# Fitting a minibinder to a Ramlibacter HIT family protein

A surface that mixes charged and nonpolar groups poses a chemical problem: a binder must cover the greasy parts without stranding charges away from water. This site, on a HIT family protein from Ramlibacter, is such a surface, and the binder has 93 residues.

Target sequence: MARVAGCVLCETDGGAVVASTPSLRVIRSEEDPRYPAFYRVVWTDHAPEFTDLSVAQRAHCLEVVALVEEALRRHLRPHKVNLASLGNAVPHLHWHVIARWPWDAHFPGPVWAVEQRQAPVDRLAEVTAALQAVEADIAAAMPRLAAHHRSA

Starting binder: DAFLRALREMFKRNGRKIKSASYRVRGDRIDVRIRDRNGTHSLRLRVKSKGKNRYSVEVASLRPGSNRAVALRIAQALYLFLKKGGKLKPRRR

In silico complex, binder last:
């Protein structure tokens, strides 16, 4: 198992764990209350780039990314879902999966851009209240995705 | 105090400990002070009832040195507390 000392995603979960396979985990970020529906799909081994993964591993990763997006859409009906793999600050492979609305703090910019407004607290609280259903769907579907990947 | 208990419980679920907390109601404004491991956060919230158990809560101001994420968490806690029928204690001297 490839690990890098000092890498926060090697040394910690990086957030609240929702579900995992032997190769990856889905976490919820709790660092920014402006984005209660902010998930990451984190590859377990320290892989610097997406193409360090085999074709089968990439497919598995993206199937899980898609699962998280589908769960967000079903339960939250966001205006958009943002998908991004960046890694400049933490060069351990992870994909951000973020539910977005025109009322959120940064819309239409990315969540790292200049803040545009104070998101309404009632809307943020309602999103937060719905996360259990999102996460239950993700957790229920993960064993099937894990079994599919194992055969690859 | 029921609001302060709700606030501590919400922070605890997110792995965060509040060392001390207080608030003062001033009409539609609530001044809140909390201390955590990173320091003291002081903020003013504004609450407006929209009828039939509907509320808007916003962070009206935040004193220098206060963390914006902490302030938003407090605002969310207040919203949820009021939504569930909670009542803040009026100012007393």
């Amino acid at each position: 198992m490839a690990r890098v000392a000092g890498c926060v995603l090697c040394e910690t979960d990086g957030g609240a764990v929702v579900a995992s396979t032997p190769s990856l985990r889905v976490i919820r970020s709790e660092e920014d209350p402006r984005y209660p529906a902010f998930y990451r799909v984190v590859w377990t081994d320290h892989a610097p780039e997406f193409t360090d993964l085999s074709v089968a591993q990439r497919a598995h990763c993206l199937e899980v990314v898609a699962l998280v997006e589908e769960a967000l859409r079903r339960h939250l009906r966001p205006h958009k879902v943002n998908l991004a793999s960046l890694g400049n600050a933490v060069p351990h492979l992870h994909w951000h999966v973020i539910a977005r609305w025109p009322w959120d703090a940064h819309f239409p910019g990315p969540v790292w851009a200049v803040e545009q407004r104070q998101a309404p607290v009632d809307r943020l609280a309602e999103v937060t209240a719905a996360l259990q259903a999102v996460e239950a769907d993700i957790a229920a579907a993960m064993p099937r995705l894990a079994a599919h990947h194992r055969s690859a | 105090d029921a609001f302060l208990r709700a606030l501590r419980e919400m922070f605890k679920r997110n792995g965060r400990k509040i060392k001390s907390a207080s608030y003062r109601v001033r009409g539609d404004r609530i001044d809140v002070r909390i201390r955590d491991r990173n320091g003291t956060h002081s903020l003013r919230l504004r609450v407006k009832s929209k009828g039939k158990n509907r509320y808007s809560v916003e962070v009206a101001s935040l004193r220098p040195g206060s963390n914006r994420a902490v302030a938003l968490r407090i605002a969310q806690a207040l919203y949820l507390f009021l939504k569930k029928g909670g009542k803040l204690k009026p100012r007393r001297r």

All structures and outcomes here are computed, not measured, with each effect judged by comparing modelled interfaces.

Initially, the binder's second helix lies across the target's Pro33 loop and the helix bearing Val121, Leu124 and Ala125. Each variant is made from, and compared with, the best design so far, called the template. Mutations are always in the binder.

## E58I

Problem: Glu58, on the binder's fourth strand, grazes the target's Gln118. What does isoleucine do here?

Solution: Predicted binding is about the same, so the template stays. Ile58 also only brushes Gln118, probably too lightly for its chemistry to matter.

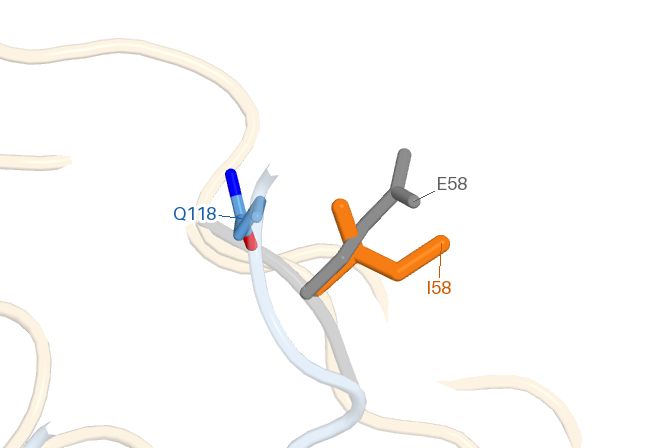
E58I beside the target's Gln118, with the old side chain gray, the new one orange and target residues blue. Each close-up shows one of several predicted models, with close polar atoms joined by dashes; a bond that most other predictions lack is treated as absent in the text.

## R68L, L72V and R73E

Problem: On the second helix, Arg68 forms a salt bridge with the target's Glu115, near the like-charged Arg34. Leu72 rests against Pro33, Arg34 and Leu124, while Arg73 touches Pro33 and hydrogen-bonds to Glu30's backbone. What if all three change?

Solution: This variant is far less likely to bind, by the model, and is discarded. It has no reliable placement. The removed salt bridge, the shorter Val72 and an acid near the target's Glu30 and Glu31 could each contribute.

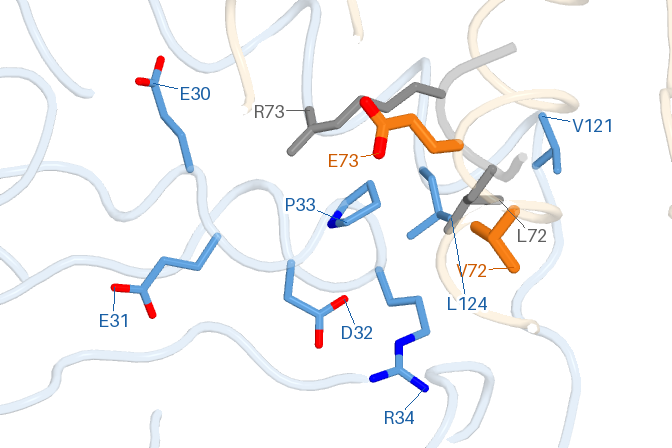
L72V and R73E with the target's Glu30, Glu31, Pro33, Arg34 and Leu124.

## R73S

Problem: Arg73 reaches the target's Pro33 and the backbone of Glu30. How does serine alone compare?

Solution: The mutation is predicted to impair binding and is dropped. The binder's position becomes uncertain, perhaps because serine is too short to cover Pro33.

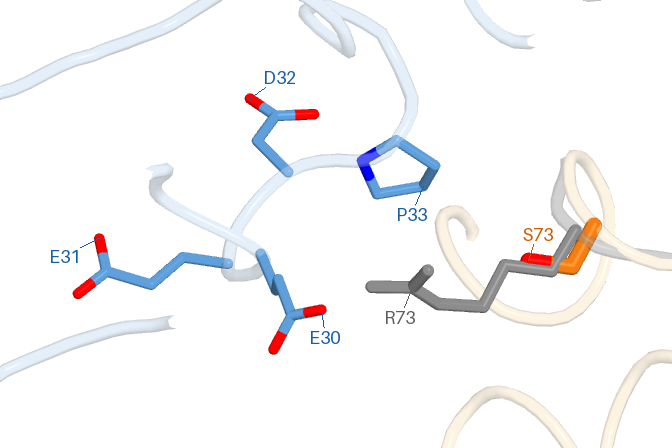
R73S beside the target's loop from Glu30 to Pro33.

## Y79K

Problem: Tyr79, on the second helix, lies against the target's Val121, Asp122 and Ala125. What happens with lysine?

Solution: Predicted binding is much weaker, with no dependable docking, and Tyr79 stays. Lysine might pair with nearby acids, but probably cannot replace the ring's broad contact.

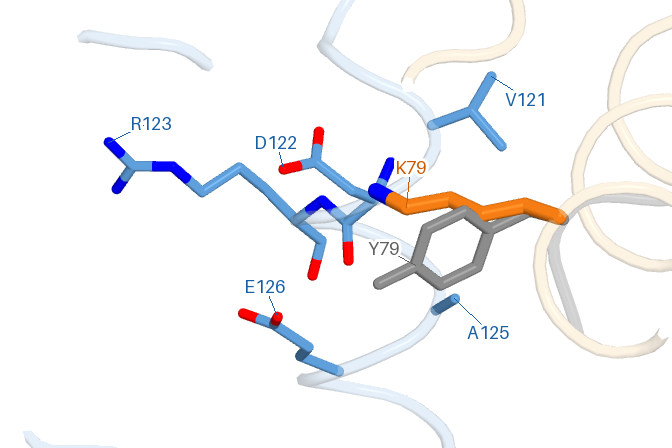
Y79K, laid onto the template's pose, near the target's Val121, Asp122, Ala125 and Glu126.

## E58D, A75K and Y79G

Problem: Glu58 skims the target's Gln118, Ala75 on the second helix meets Val121, and Tyr79 covers Val121, Asp122 and Ala125. How does this trio of mutations fare?

Solution: The variant is predicted to bind far worse and is set aside. No clear complex emerges. Glycine removes the ring and tends to destabilize helices, while lysine may crowd Val121, but their effects cannot be separated.

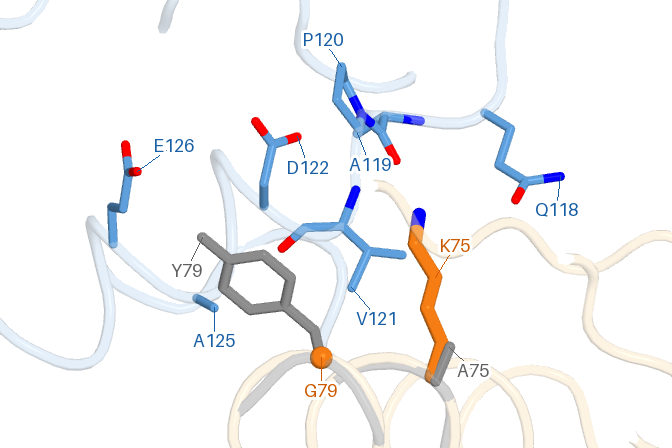
Y79G and A75K, laid onto the template's pose, near the target's Val121, Asp122 and Ala125.

## A75F

Problem: Ala75 sets its methyl group against the target's Val121. What follows from a larger nonpolar side chain?

Solution: A75F is predicted to diminish binding sharply, so alanine remains. The model cannot place the binder with confidence, suggesting too little room for a ring between the helices.

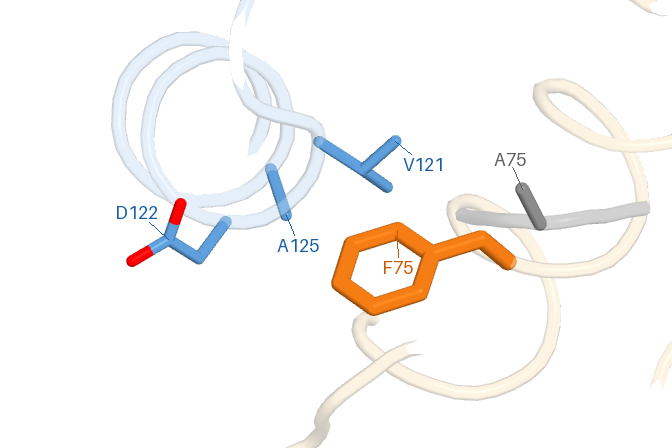
A75F facing the target's Val121, Asp122 and Ala125.

## N14D

Problem: Asn14, on the binder's first helix, lightly touches the target's Glu30. What does aspartate do?

Solution: Predicted binding is weaker, and the mutation is not kept. The docking becomes uncertain. Since the two side chains are similar in shape, repulsion from Glu30 is a plausible cause.

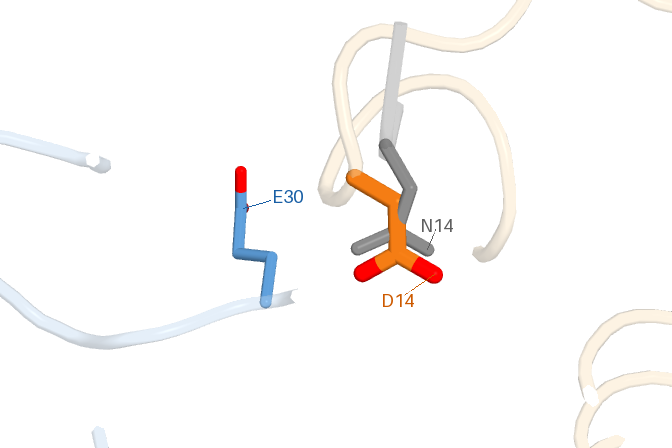
N14D near the target's Glu30.

## N14K, V57A and L72F

Problem: Asn14 brushes the target's Glu30, Val57 on the fourth strand brushes Val121, and Leu72 contacts Pro33, Arg34 and Leu124. What is the combined effect?

Solution: The variant is about as likely to bind, by the model, and the template stands. Lys14 and Ala57 remain marginal. Phe72 keeps leucine's partners and adds Gln118 and Val121, but the binder's Ala69 loses Pro33, so gains and losses may cancel.

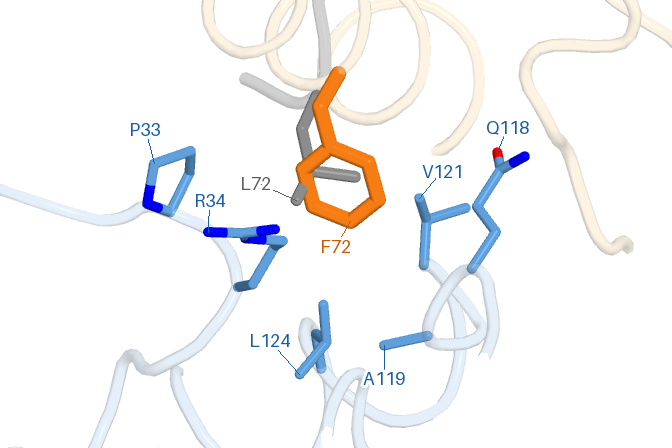
L72F among the target's Pro33, Arg34, Gln118, Val121 and Leu124.

## R16F

Problem: Arg16, in a binder loop, just reaches the target's Glu30. How does phenylalanine compare?

Solution: Predicted binding hardly changes, and Arg16 stays. Phe16 finds no lasting partner, and the binder's Val59 loses its backbone hydrogen bond to Gln118. Neither seems important in this template.

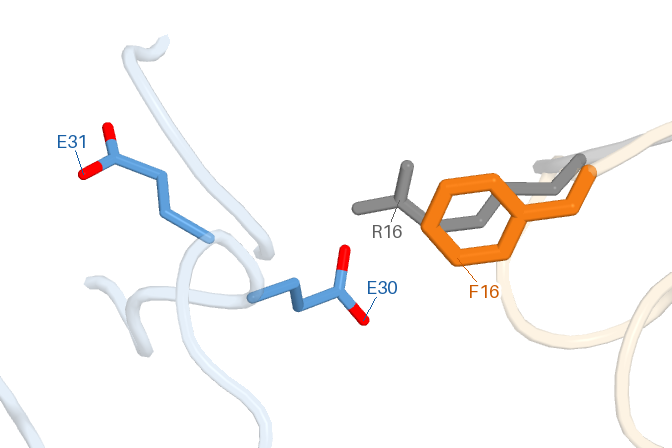
R16F near the target's Glu30 and Glu31.

## R13F

Problem: Arg13, on the first helix, has no consistent contact with the target. What does phenylalanine do there?

Solution: R13F is predicted to boost binding greatly, and this variant becomes the template. Phe13 nestles against the target's Arg28 and Leu131, and a backbone hydrogen bond links it to Arg28. A ring suits both leucine and arginine's flat, charged end, whereas Arg13 may have been repelled.

Elsewhere, the binder's Met10 gains Thr128, Gln76 shifts from Val121 to Leu124 and Ala125, and Val59's bond to Gln118 disappears. The first helix appears to have become another anchor.

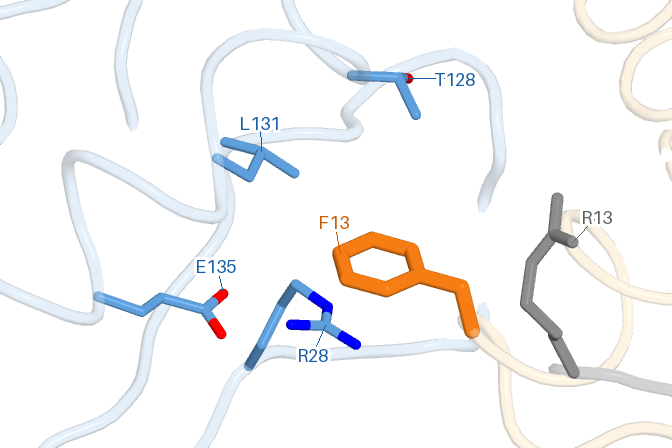
R13F with the target's Arg28, Thr128 and Leu131.

## L72F

Problem: Leu72 sits against the target's Pro33, Arg34 and Leu124. What does phenylalanine do alone, in the template carrying Phe13?

Solution: The variant is predicted to bind much worse, with no trustworthy placement, so Leu72 stays. The ring was tolerated alongside N14K and V57A. Perhaps Ala57 made room, or Phe13 changes the fit; these variants cannot distinguish the two.

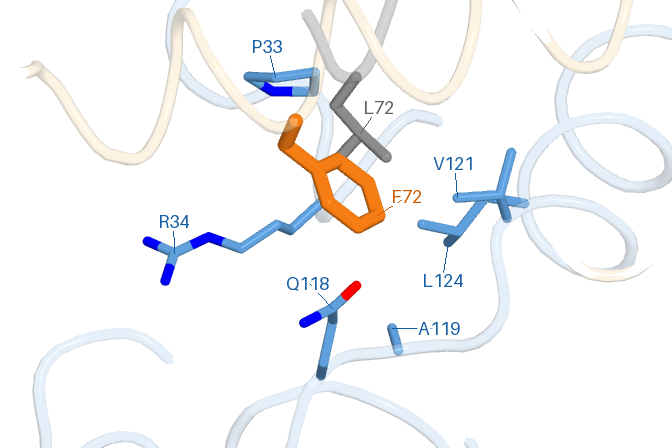
L72F with the target's Pro33, Arg34, Val121 and Leu124.

## R16Y

Problem: In this template, Arg16 hydrogen-bonds to the backbone of the target's Glu30. What happens with tyrosine?

Solution: Predicted binding is far weaker, and the mutation is rejected. Tyr16 makes no stable contact, and Phe13 loses its hold on Arg28 and Leu131. A ring at position 16 may unsettle that anchor, which was absent when R16F proved neutral.

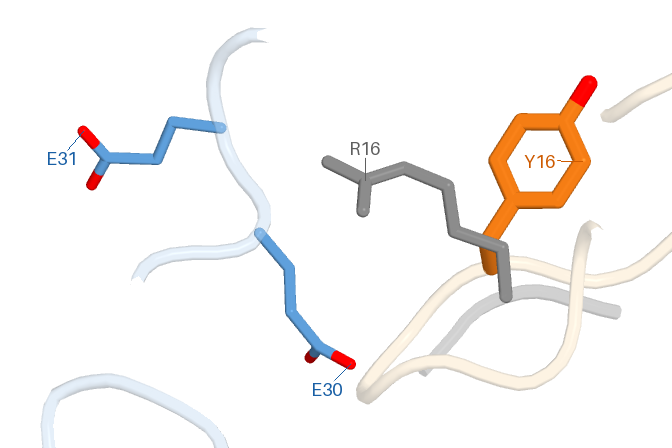
R16Y near the target's Glu30 and Glu31.

## R73I

Problem: Arg73 still touches the target's Pro33 and bonds to Glu30's backbone. How does isoleucine fare?

Solution: Predicted binding is essentially unchanged, as is the template. Ile73 keeps the Pro33 contact and the binder's Val57 gains Val121, while positions 73 and 16 both lose their bonds to Glu30. Covering Pro33, which serine would do poorly, may matter more than those bonds.

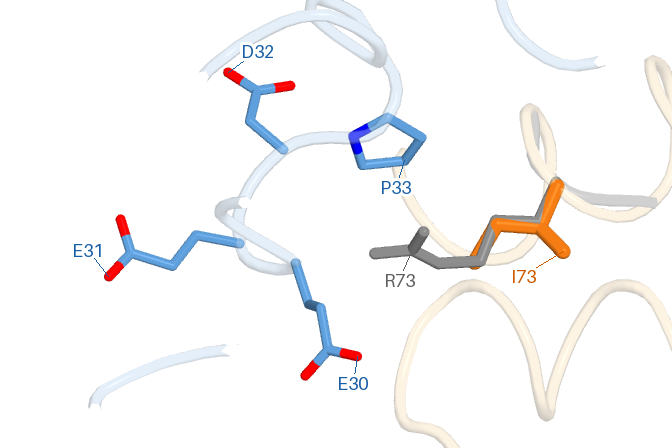
R73I beside the target's loop from Glu30 to Pro33.

## Y79E

Problem: Tyr79 now rests on the target's Asp122, Ala125 and Glu126, hydrogen-bonding to the last. What does glutamate do?

Solution: Y79E is predicted to impair binding severely and is discarded. The model finds no convincing arrangement. Repulsion from the target's acids may contribute, but lysine also fared badly, which points to loss of the ring.

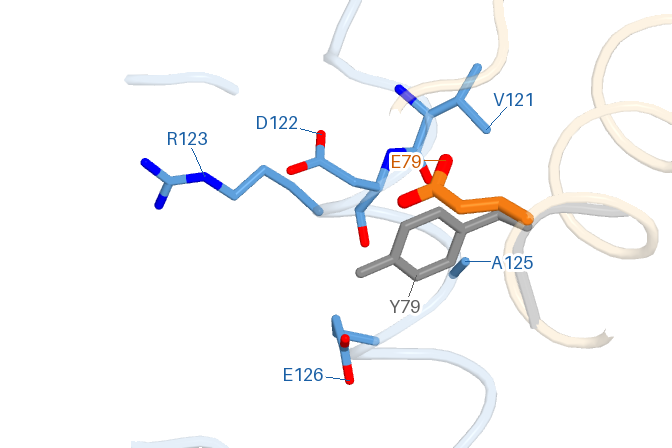
Y79E, laid onto the template's pose, near the target's Asp122, Ala125 and Glu126.

## R73W, I74T and Q76M

Problem: Arg73 meets the target's Pro33 and Glu30, while neighboring Ile74 has no regular partner. Gln76 touches Leu124 and Ala125 and hydrogen-bonds to Thr128 and Pro33's backbone. What do these second-helix mutations do together?

Solution: They are predicted to improve binding, and all three enter the template. Trp73 lies against Pro33, Met76 against Leu124 and Ala125, and Thr74 stays off the interface. Aromatic rings pair well with proline, and methionine molds to nonpolar surfaces, which may outweigh the lost hydrogen bonds. No single mutation can be credited.

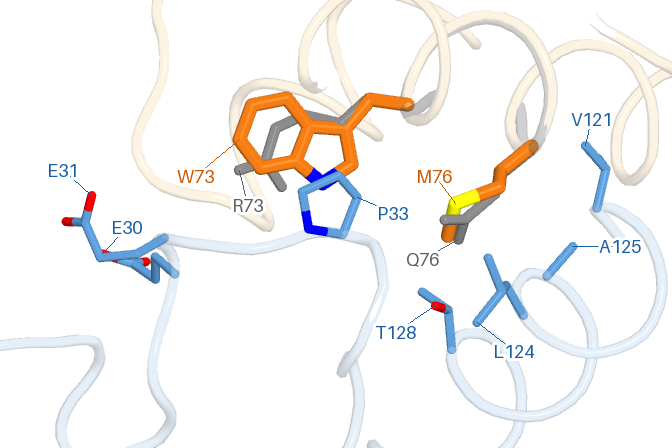
Q76M and R73W with the target's Glu30, Pro33, Leu124, Ala125 and Thr128.

## A69S

Problem: Ala69, on the second helix, touches the target's Pro33. What does adding a hydroxyl do?

Solution: The variant is predicted to bind about equally well, and Ala69 is retained. Ser69 keeps the contact, probably because it is similarly small.

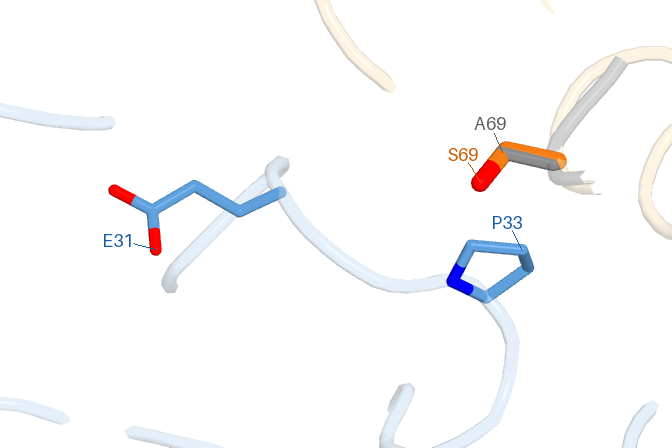
A69S near the target's Glu31 and Pro33.

## A75P, M76W and K83F

Problem: Ala75 meets the target's Val121, Met76 covers Leu124 and Ala125, and Lys83, further along the same helix, forms a salt bridge with Glu126. What follows when all three change?

Solution: The variant is much less likely to bind, by the model, and is not adopted. Its placement is unresolved. Proline may kink the helix, tryptophan may crowd the interface, and phenylalanine cannot form the salt bridge; their shares are unknown.

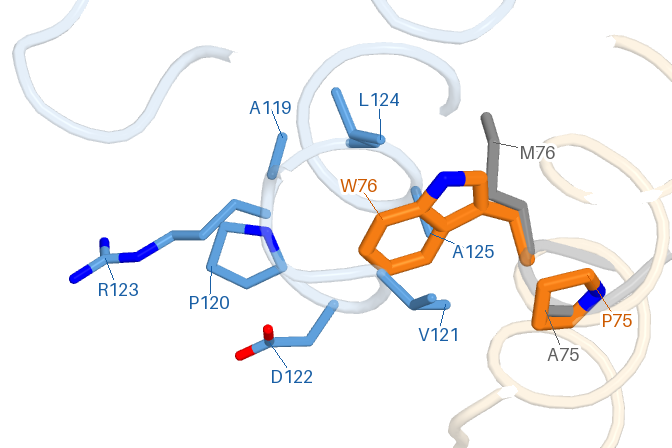
M76W and A75P, laid onto the template's pose, near the target's Val121, Leu124 and Ala125.

## The final design

The best design carries R13F, R73W, I74T and Q76M. It is predicted to bind far better than the starting binder, with a confidently modelled interface.

Final binder: DAFLRALREMFKFNGRKIKSASYRVRGDRIDVRIRDRNGTHSLRLRVKSKGKNRYSVEVASLRPGSNRAVALWTAMALYLFLKKGGKLKPRRR

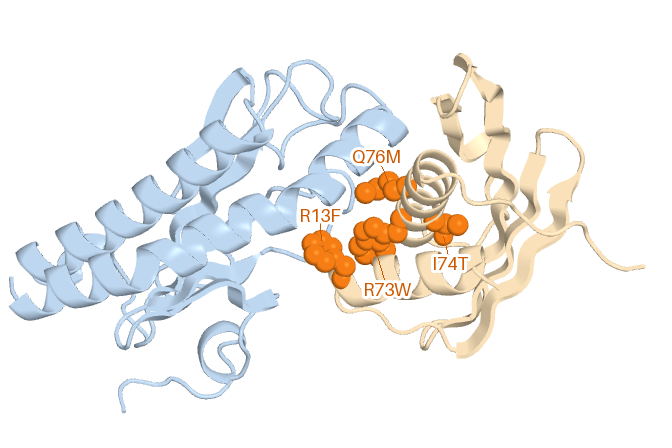
The whole final complex, with the target pale blue, the binder pale orange and side chains that differ from the start as orange spheres.

## What this target wants

The predictions favor two anchors. On the binder's first helix, an aromatic Phe13 meets the target's Arg28, Thr128 and Leu131, flanked by Met10 on Thr128 and by Gly15 and Arg16 bonding to Glu30.

On the second helix, they favor a small residue at 69, leucine at 72 and a sizeable side chain at 73 around the target's Pro33. Facing the target's helix, they favor small Ala75, aromatic Tyr79 and nonpolar Leu80, with Met76 supported only in combination. Arg68 and Lys83 supply salt bridges to Glu115 and Glu126, though neither is tested alone.

The predictions argue against bulk at 75, charge in place of Tyr79, serine at 73 and an acid at 14. Once Phe13 is present, they also disfavor tyrosine at 16 and phenylalanine alone at 72.